# Fitting a minibinder to a DUF1905 protein

How does a small helical protein hold on to a surface where exposed nonpolar side chains lie among charged groups and backbone that water already satisfies? Covering such a surface sheds water, but buried polar groups then need new partners. This is the problem that a DUF1905 domain-containing protein from Hymenobacter poses for a 70-residue minibinder. All structures and binding outcomes here are computed predictions, not laboratory measurements.

Target sequence: MTPEHTFDAPLELDAETGGVFVLIPFSVEETYGVRGLLPVQATIDGFPYRGSLSPMGDGHHALLVQKQIRNAIGKSWSQSVHVTLSRDTEERTVNVPEELAMALDRAGLRQRFDALSFTHRKEFAQGIERAKKSETRARRVQDALDRIASGRKP

Starting binder: MTEAERRALARAEAIAARAARRGELSRRQRRLPRRLFRRVRRGGFPRAFFAVVLFLDQNIDGFNERELFQ

Modelled complex:
Amino acid sequence: MTPEHTFDAPLELDAETGGVFVLIPFSVEETYGVRGLLPVQATIDGFPYRGSLSPMGDGHHALLVQKQIRNAIGKSWSQSVHVTLSRDTEERTVNVPEELAMALDRAGLRQRFDALSFTHRKEFAQGIERAKKSETRARRVQDALDRIASGRKP
Amino acid sequence: MTEAERRALARAEAIAARAARRGELSRRQRRLPRRLFRRVRRGGFPRAFFAVVLFLDQNIDGFNERELFQ
């Protein structure tokens, strides 16, 4: 059973970048033996979020709170959020977006895509799946086809 | 910097460069990462590198920080 952590934390602003995050109130290194990034499944005020805890360099980690999440929960920096999170260990399958699958089939490249490593297949698929703008998704589908056809990596 | 940190920085640079080539970053959005990358190379890992992560998350559609530490 994967441990679950629950806490309240304020949204912190990095003024230079405009990015927003929460500080993790426990030591990831002591809890998990990990100094680097820790993949997590989380909720932020109940909004589901599959992300990672990023190292801050002072022994602490932070969780990015994306603009999409902030908009969905109606909060901004300095406000507090309720966080639940647990370590995410399920990264073995690649969900291929329908538009990528269709484009690969039409271009005759599906077999070449399937022959790529798990990491490369994941990078192509997730880059398209996670893009919210249809224009971005279309560009990334075409870029993926071009790179796969030429044997280039993502 | 450690080898892992160098790899993470190189991947961050590649992601930003790819976004710029794809026209996904404005002129202003391209200027900040150059400064941040320089700061990291001058001994700012991991604090300055977290600013890089925040920049990429804020400005790159579909960015996942896991990409930096594969």
């Amino acid at each position: 059973m994967t441990p679950e952590h629950t806490f309240d934390a304020p949204l912190e602003l990095d003024a230079e970048t405009g990015g927003v995050f929460v500080l993790i109130p426990f030591s990831v290194e002591e809890t998990y033996g990990v100094r680097g990034l820790l993949p997590v499944q989380a909720t932020i005020d109940g909004f589901p979020y599959r992300g990672s805890l990023s190292p801050m360099g002072d022994g602490h980690h932070a969780l990015l709170v994306q603009k999409q999440i902030r908009n969905a929960i109606g909060k901004s920096w300095s406000q507090s959020v309720h966080v639940t999170l647990s370590r995410d260990t399920e990264e073995r399958t690649v969900n291929v977006p329908e538009e990528l699958a269709m484009a690969l089939d039409r271009a005759g490249l599906r077999q070449r895509f399937d022959a790529l490593s798990f990491t490369h297949r994941k990078e192509f698929a997730q880059g398209i799946e996670r893009a919210k703008k249809s224009e971005t998704r279309a560009r990334r589908v075409q870029d993926a086809l071009d790179r796969i056809a030429s044997g280039r990596k993502p | 910097m450690t080898e892992a940190e160098r790899r993470a920085l190189a991947r961050a640079e590649a992601i930003a460069a790819r976004a710029a080539r794809r026209g996904e970053l404005s002129r202003r959005q391209r200027r900040l990462p150059r400064r941040l990358f320089r700061r990291v190379r001058r001994g700012g890992f991991p604090r300055a590198f977290f600013a890089v992560v925040l920049f990429l998350d804020q400005n790159i559609d579909g960015f996942n920080e896991r990409e930096l530490f594969q």

Each step makes one edit to the best design so far, and edit names always refer to the binder.

## The binder's C-terminal end

What does Gln70Arg do at the binder's tip?

Result: Predicted affinity is about the same, and glutamine stays. It only grazes target Thr119, and arginine finds no lasting partner for its charge.

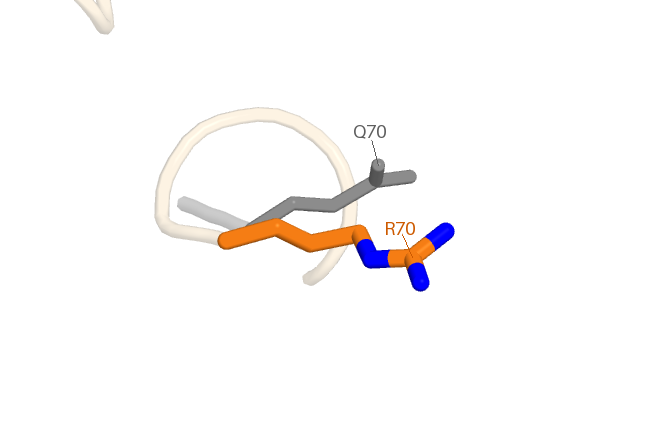
Gln70Arg, with the old binder overlaid on the new pose, the old side chain gray and the new one orange; target residues, blue in close-ups, are too distant to appear here. These views use one predicted model apiece and draw its polar contacts as dashes; the description keeps to bonds found in a majority of the models.

Does Phe69Tyr, which adds a hydroxyl in helix 4, make a difference?

Result: The modelled interaction gets stronger, and the edit is carried forward. Both rings rest against target Leu37. The hydroxyl may suit a partly exposed position, but no new contact explains the gain.

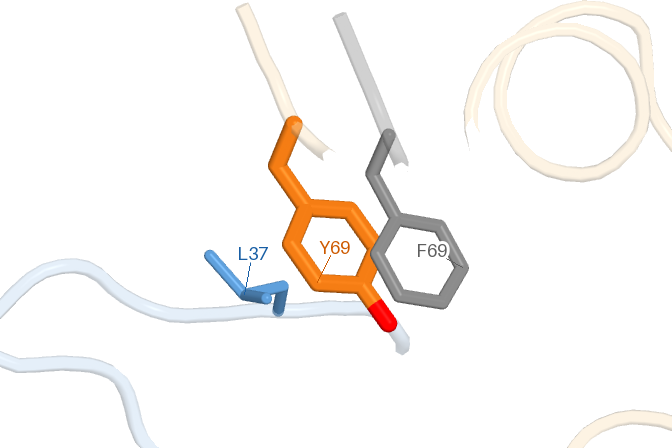
Phe69Tyr beside target Leu37.

## Along helices 3 and 4

What happens when Phe50Ile trades a ring for a branched side chain in helix 3?

Result: Predicted affinity decreases sharply, and the edit is dropped. Binder Phe50 lies against target Phe21, Ser54, Met56 and Ala62, while the variant cannot be placed reliably. Isoleucine is also hydrophobic, so this patch probably needs the reach and flat face of the ring.

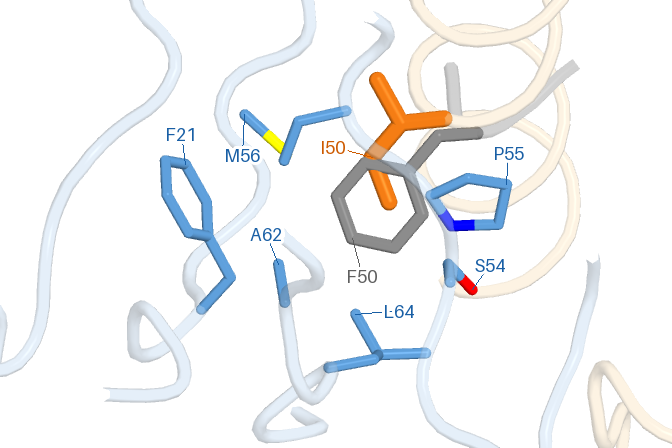
Phe50Ile with target Phe21, Ser54, Met56, Ala62 and Leu64.

How does the neighbouring edit Ala51Leu fare?

Result: The modelled interaction is essentially unchanged, so alanine remains. Leucine turns a glancing contact with target Thr17 into real packing, but binder Pro46 and Arg47 lose their contacts with target Pro55 and Met56. The changes may cancel.

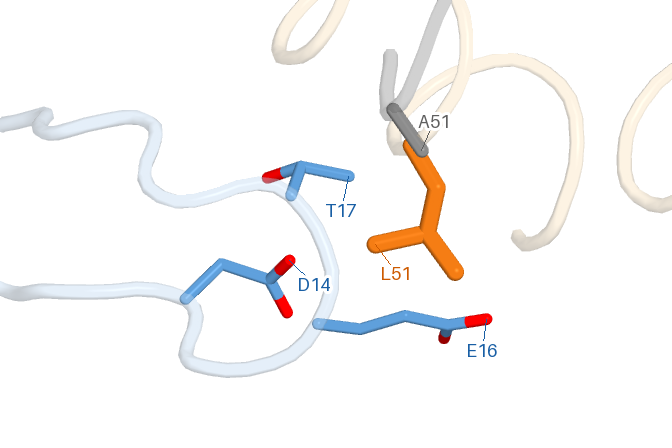
Ala51Leu near target Asp14, Glu16 and Thr17.

What follows when Glu67Ala removes a charge from helix 4?

Result: Predicted affinity holds level, and the edit is not kept. Glutamate forms a salt bridge with target Arg130, whereas alanine just brushes target Glu123. Exposed ion pairs often contribute little, and new hydrogen bonds from binder Gln58 and Asn64 may compensate.

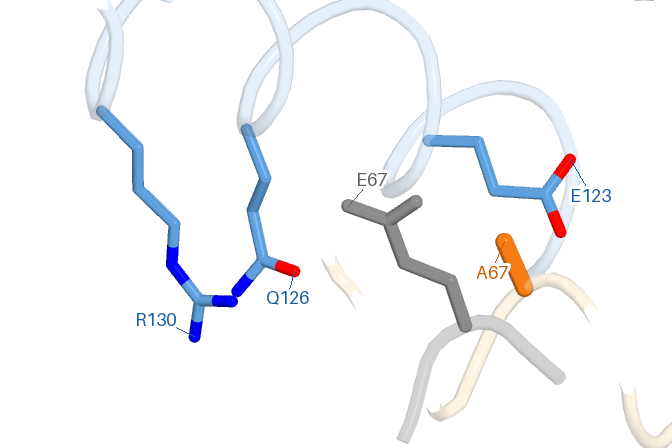
Glu67Ala with target Glu123, Gln126 and Arg130.

And when Leu54Glu adds a charge to helix 3?

Result: The design is far less likely to bind, by the model, so leucine stays. Leucine sits against target Asp14, Thr17 and Gly19. Glutamate instead meets target Gln66, hydrogen-bonds to the Lys67 backbone and pairs with Arg70, while binder Phe50 and Asp57 lose some packing. The new polar contacts apparently cannot replace the original fit.

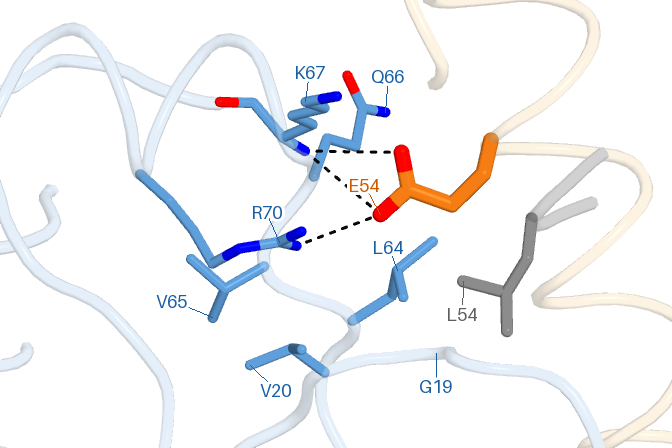
Leu54Glu with target Gly19, Gln66, Lys67 and Arg70.

One turn along, what is the effect of Asp57His?

Result: It is expected to make little difference, and aspartate is retained. Both side chains lie against target Leu64 and Gln66. Histidine exchanges a hydrogen bond to the target's Lys67 backbone for one to Tyr49 and also touches Val65, seemingly an even trade.

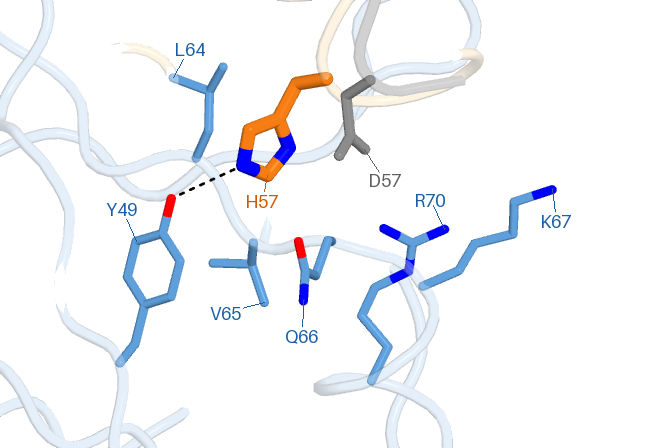
Asp57His with target Tyr49, Leu64, Val65, Gln66 and Lys67.

What if Phe55Ser puts a small polar group in place of another helix 3 ring?

Result: The modelled interaction gets weaker, and the edit is discarded. Phenylalanine only skims target Thr17 while serine packs against it, so the direct contacts do not explain the loss.

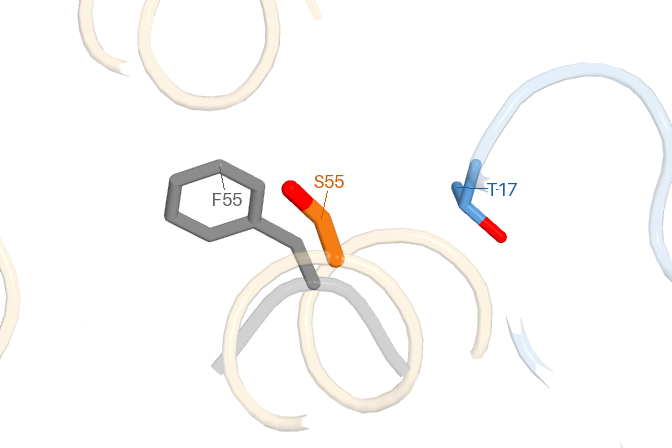
Phe55Ser beside target Thr17.

## The segments flanking helix 3

In helix 1, how does Arg22His change things?

Result: Predicted affinity hardly moves, and arginine stays. It pairs with target Asp143 but sits near the like charge of target Arg140. Histidine hydrogen-bonds to Asp143 and, through its backbone, to target Arg139. Giving up both a salt bridge and a repulsion may leave the balance intact.

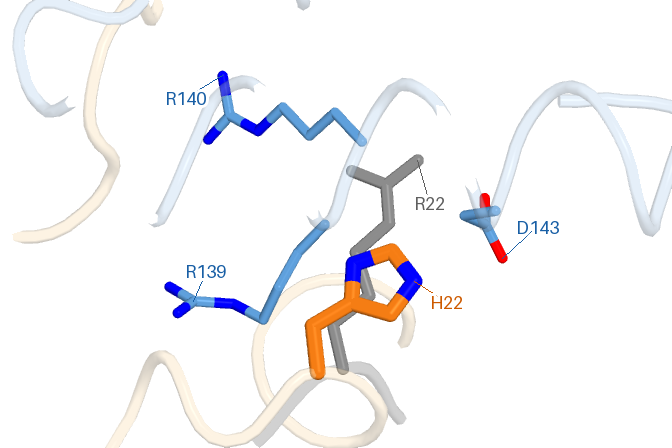
Arg22His with target Arg139, Arg140 and Asp143.

What does Glu65Tyr bring to helix 4?

Result: The edit is expected to hurt and is set aside. Both residues touch target Gly51 and Ser52 and hydrogen-bond to the Ser52 backbone, and tyrosine adds packing against target Leu64. The contacts alone do not account for the decline, though the site may prefer a carboxylate.

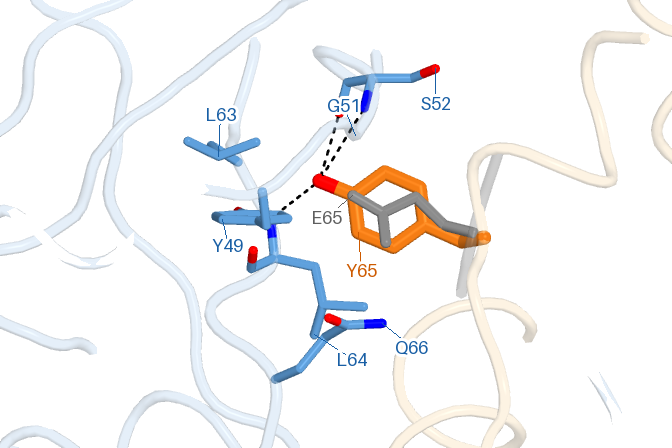
Glu65Tyr with target Gly51, Ser52 and Leu64.

In the loop between helices 3 and 4, what comes of Phe63Asn?

Result: Predicted affinity increases greatly, and this becomes the best design so far. Phenylalanine hardly reaches target Gln66, whereas asparagine hydrogen-bonds to it. The binder also shifts: its Phe50 gains contact with target Leu64, its Asp57 pairs with target Arg70, and its Glu65 settles against target Tyr49. Binder Arg66 gives up a hydrogen bond but escapes the like charge of target Arg50. The benefit probably comes from this wider rearrangement as well as from the new bond.

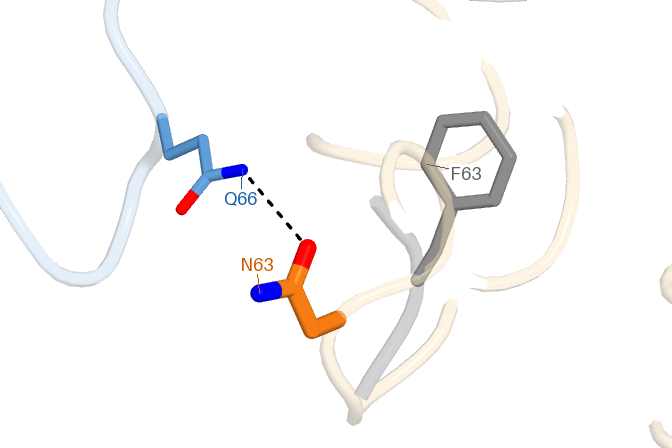
Phe63Asn beside target Gln66.

## Around target Thr17 and Gly18

With Phe63Asn+Phe69Tyr in place, how does Phe55Leu do?

Result: The modelled interaction gets much weaker, so phenylalanine stays. Its ring now rests on target Thr17, and the leucine variant has no dependable binding arrangement. Hydrophobic character alone seems insufficient here.

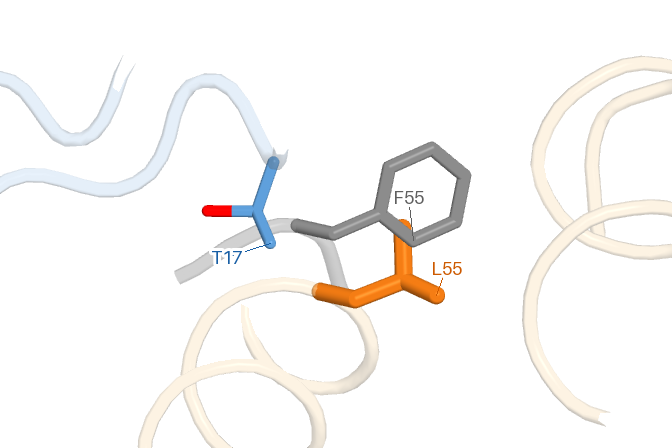
Phe55Leu beside target Thr17.

What about Asn59Tyr, near the end of helix 3?

Result: Predicted affinity decreases steeply, and the edit is rejected. Either residue makes only marginal contact with target Thr17. However, binder Glu65 loses its packing with target Tyr49 and its hydrogen bond to Gln66, and binder Arg66 again approaches target Arg50. The larger side chain may act indirectly, undoing part of the rearrangement that came with Phe63Asn.

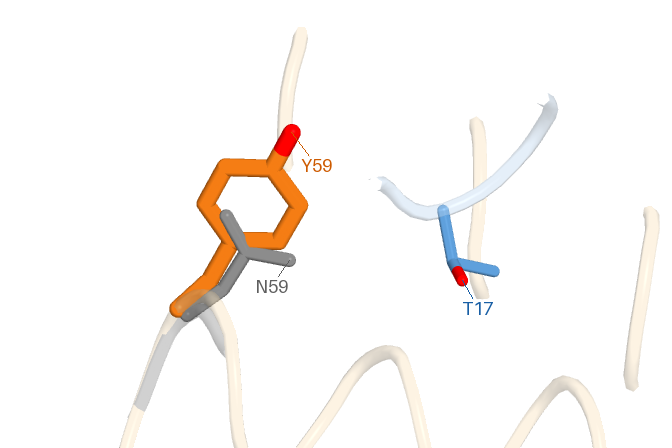
Asn59Tyr near target Thr17, with the old binder overlaid on the new pose.

How does the binder respond to an amide, with Phe55Gln?

Result: By the model, it is much less likely to bind, and the edit is dropped. The ring that meets target Thr17 is gone, and the variant's placement is uncertain. A flexible polar chain apparently cannot do the same job.

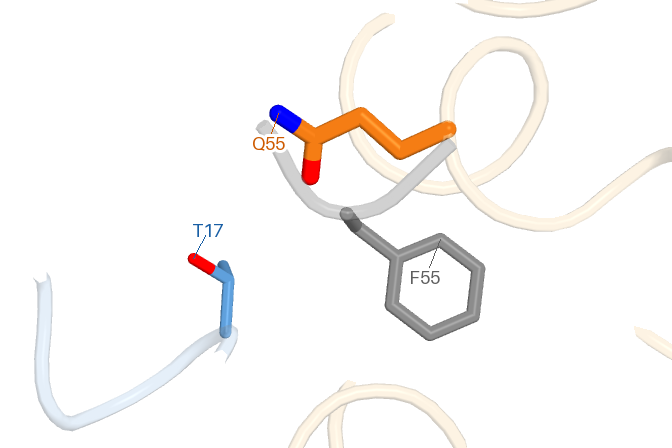
Phe55Gln near target Thr17, with the variant overlaid on the earlier design's pose.

What happens when Gln58Glu turns a helix 3 amide into an acid?

Result: Predicted affinity decreases, so glutamine remains. Both residues touch target Gly18, and the hydrogen bond to target Arg70 becomes a salt bridge. Meanwhile binder Asp57 loses its own bridge to that arginine, and binder Asn63 loses its bond to target Gln66. The adjacent acids may be competing for one partner.

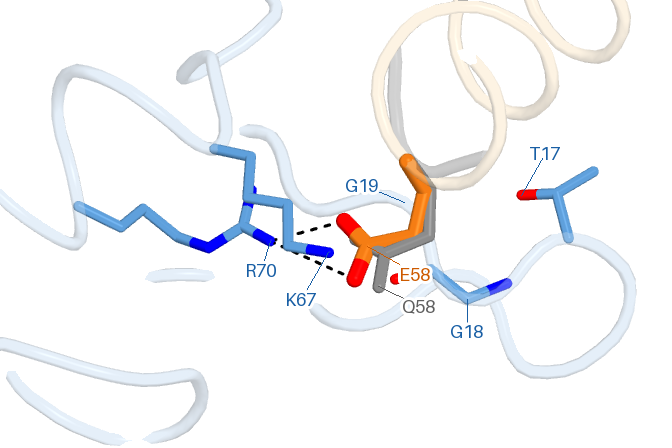
Gln58Glu with target Gly18, Gly19, Lys67 and Arg70.

## The surface surrounding target Leu64

What does the opposite swap, Glu65Gln, do in helix 4?

Result: The modelled interaction gets weaker, and glutamate is kept. Glutamine preserves the hydrogen bonds to target Tyr49 and the Ser52 backbone, but loses the bond to target Gln66 and the packing against Tyr49. Together with Glu65Tyr, this suggests that a carboxylate suits these polar partners best of the groups tried.

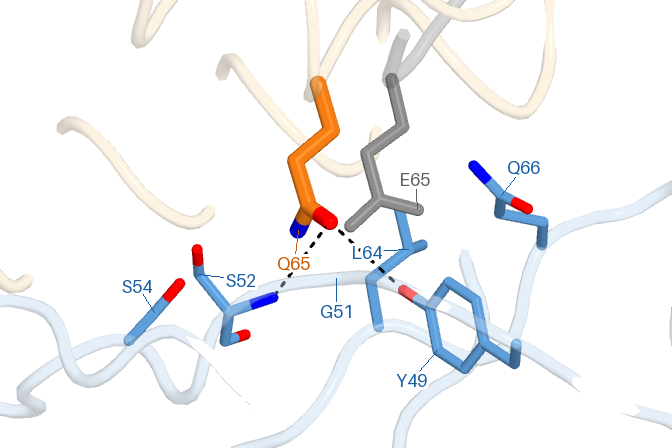
Glu65Gln with target Tyr49, Ser52, Leu64 and Gln66.

How does Phe50Ile fare now that the binder sits differently?

Result: It is again expected to hurt badly and is not adopted. The ring now covers target Leu64 as well as Phe21, Ser54, Met56 and Ala62, and isoleucine once more yields no trustworthy complex. The preference for the ring appears in both backgrounds.

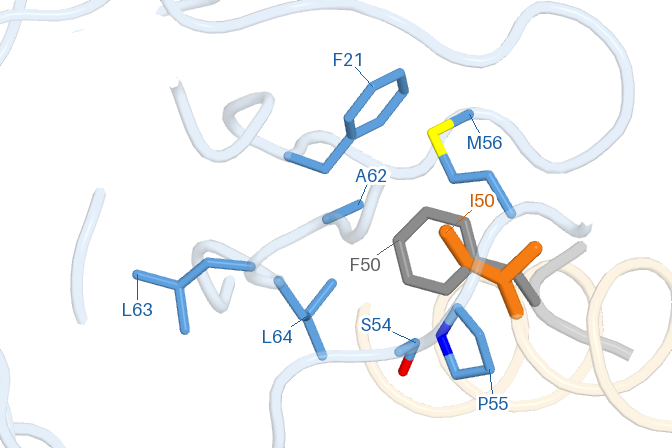
Phe50Ile with target Phe21, Ser54, Met56, Ala62, Leu63 and Leu64.

And how does Phe55Ser fare in this background?

Result: Predicted affinity decreases sharply, more than before, and phenylalanine stays. Without the ring against target Thr17, the binder cannot be positioned with confidence. Since serine, leucine and glutamine all fall short, the ring may also support the binder's own shape, which its modest target contact would not reveal.

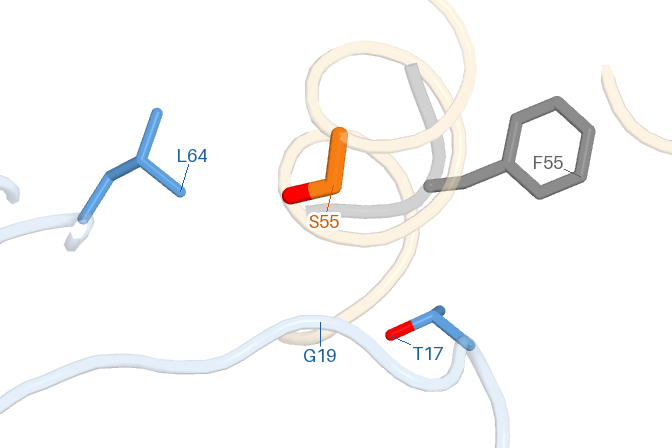
Phe55Ser with target Thr17, Gly19 and Leu64, the variant overlaid on the earlier design's pose.

What does Asp57Phe do by placing a ring in helix 3?

Result: The design is far less likely to bind, by the model, and aspartate stays. Phenylalanine still touches target Leu64 but gives up the Gln66 packing, the Lys67 backbone hydrogen bond and the Arg70 salt bridge. The binder shifts, and its Asn63 lets go of target Gln66. Histidine was tolerated earlier, before the salt bridge formed, so hydrogen-bonding ability may be the basic requirement.

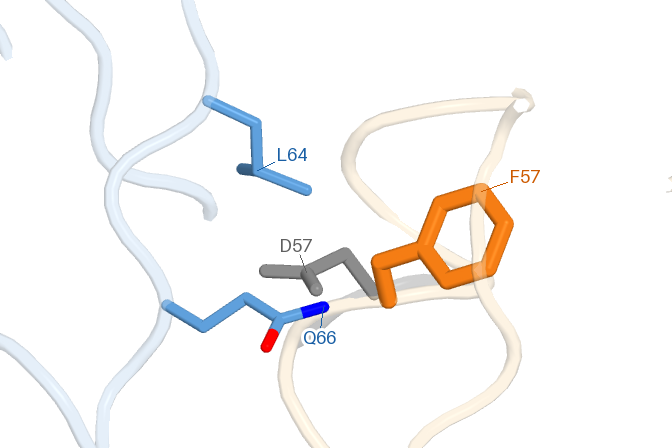
Asp57Phe with target Leu64 and Gln66, the old binder overlaid on the new pose.

## The whole interface

The best design overall is Phe63Asn+Phe69Tyr. Its predicted affinity is far higher than that of the start, and its interface is modelled with confidence.

Final binder: MTEAERRALARAEAIAARAARRGELSRRQRRLPRRLFRRVRRGGFPRAFFAVVLFLDQNIDGNNERELYQ

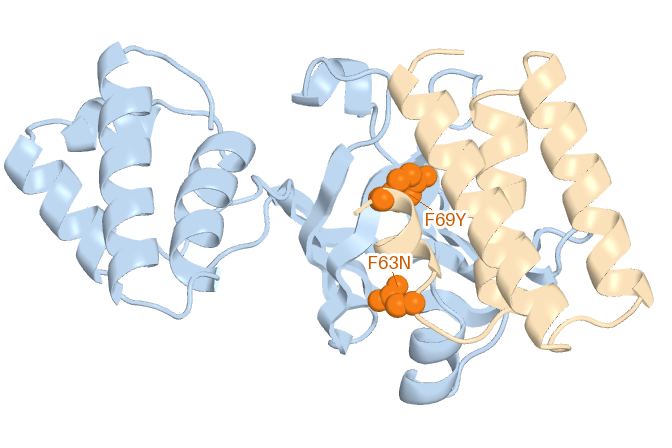
The final complex, with the target pale blue, the binder pale orange and the side chains changed by Phe63Asn+Phe69Tyr as orange spheres.

The predictions favor a nonpolar core on binder helix 3: Phe50 on the target patch around Phe21, Met56 and Leu64, Leu54 against target Gly19 and Phe21, and Phe55 by target Thr17. At the edge, they prefer tyrosine at binder position 69, against target Leu37. Binder Arg35 and Arg39 pair with target Glu16, although no step tests them.

Beside the core, they favor a polar network. Binder Asp57 and Gln58, an acid and an amide, share target Lys67 and Arg70. A small amide at binder position 63 and a carboxylate at 65 both bond to target Gln66. The edits to avoid, by these predictions, are those that remove the rings at binder positions 50 and 55, put an acid at 54 or 58, replace the acid at 65, or bring a bulky phenylalanine to 57 or tyrosine to 59.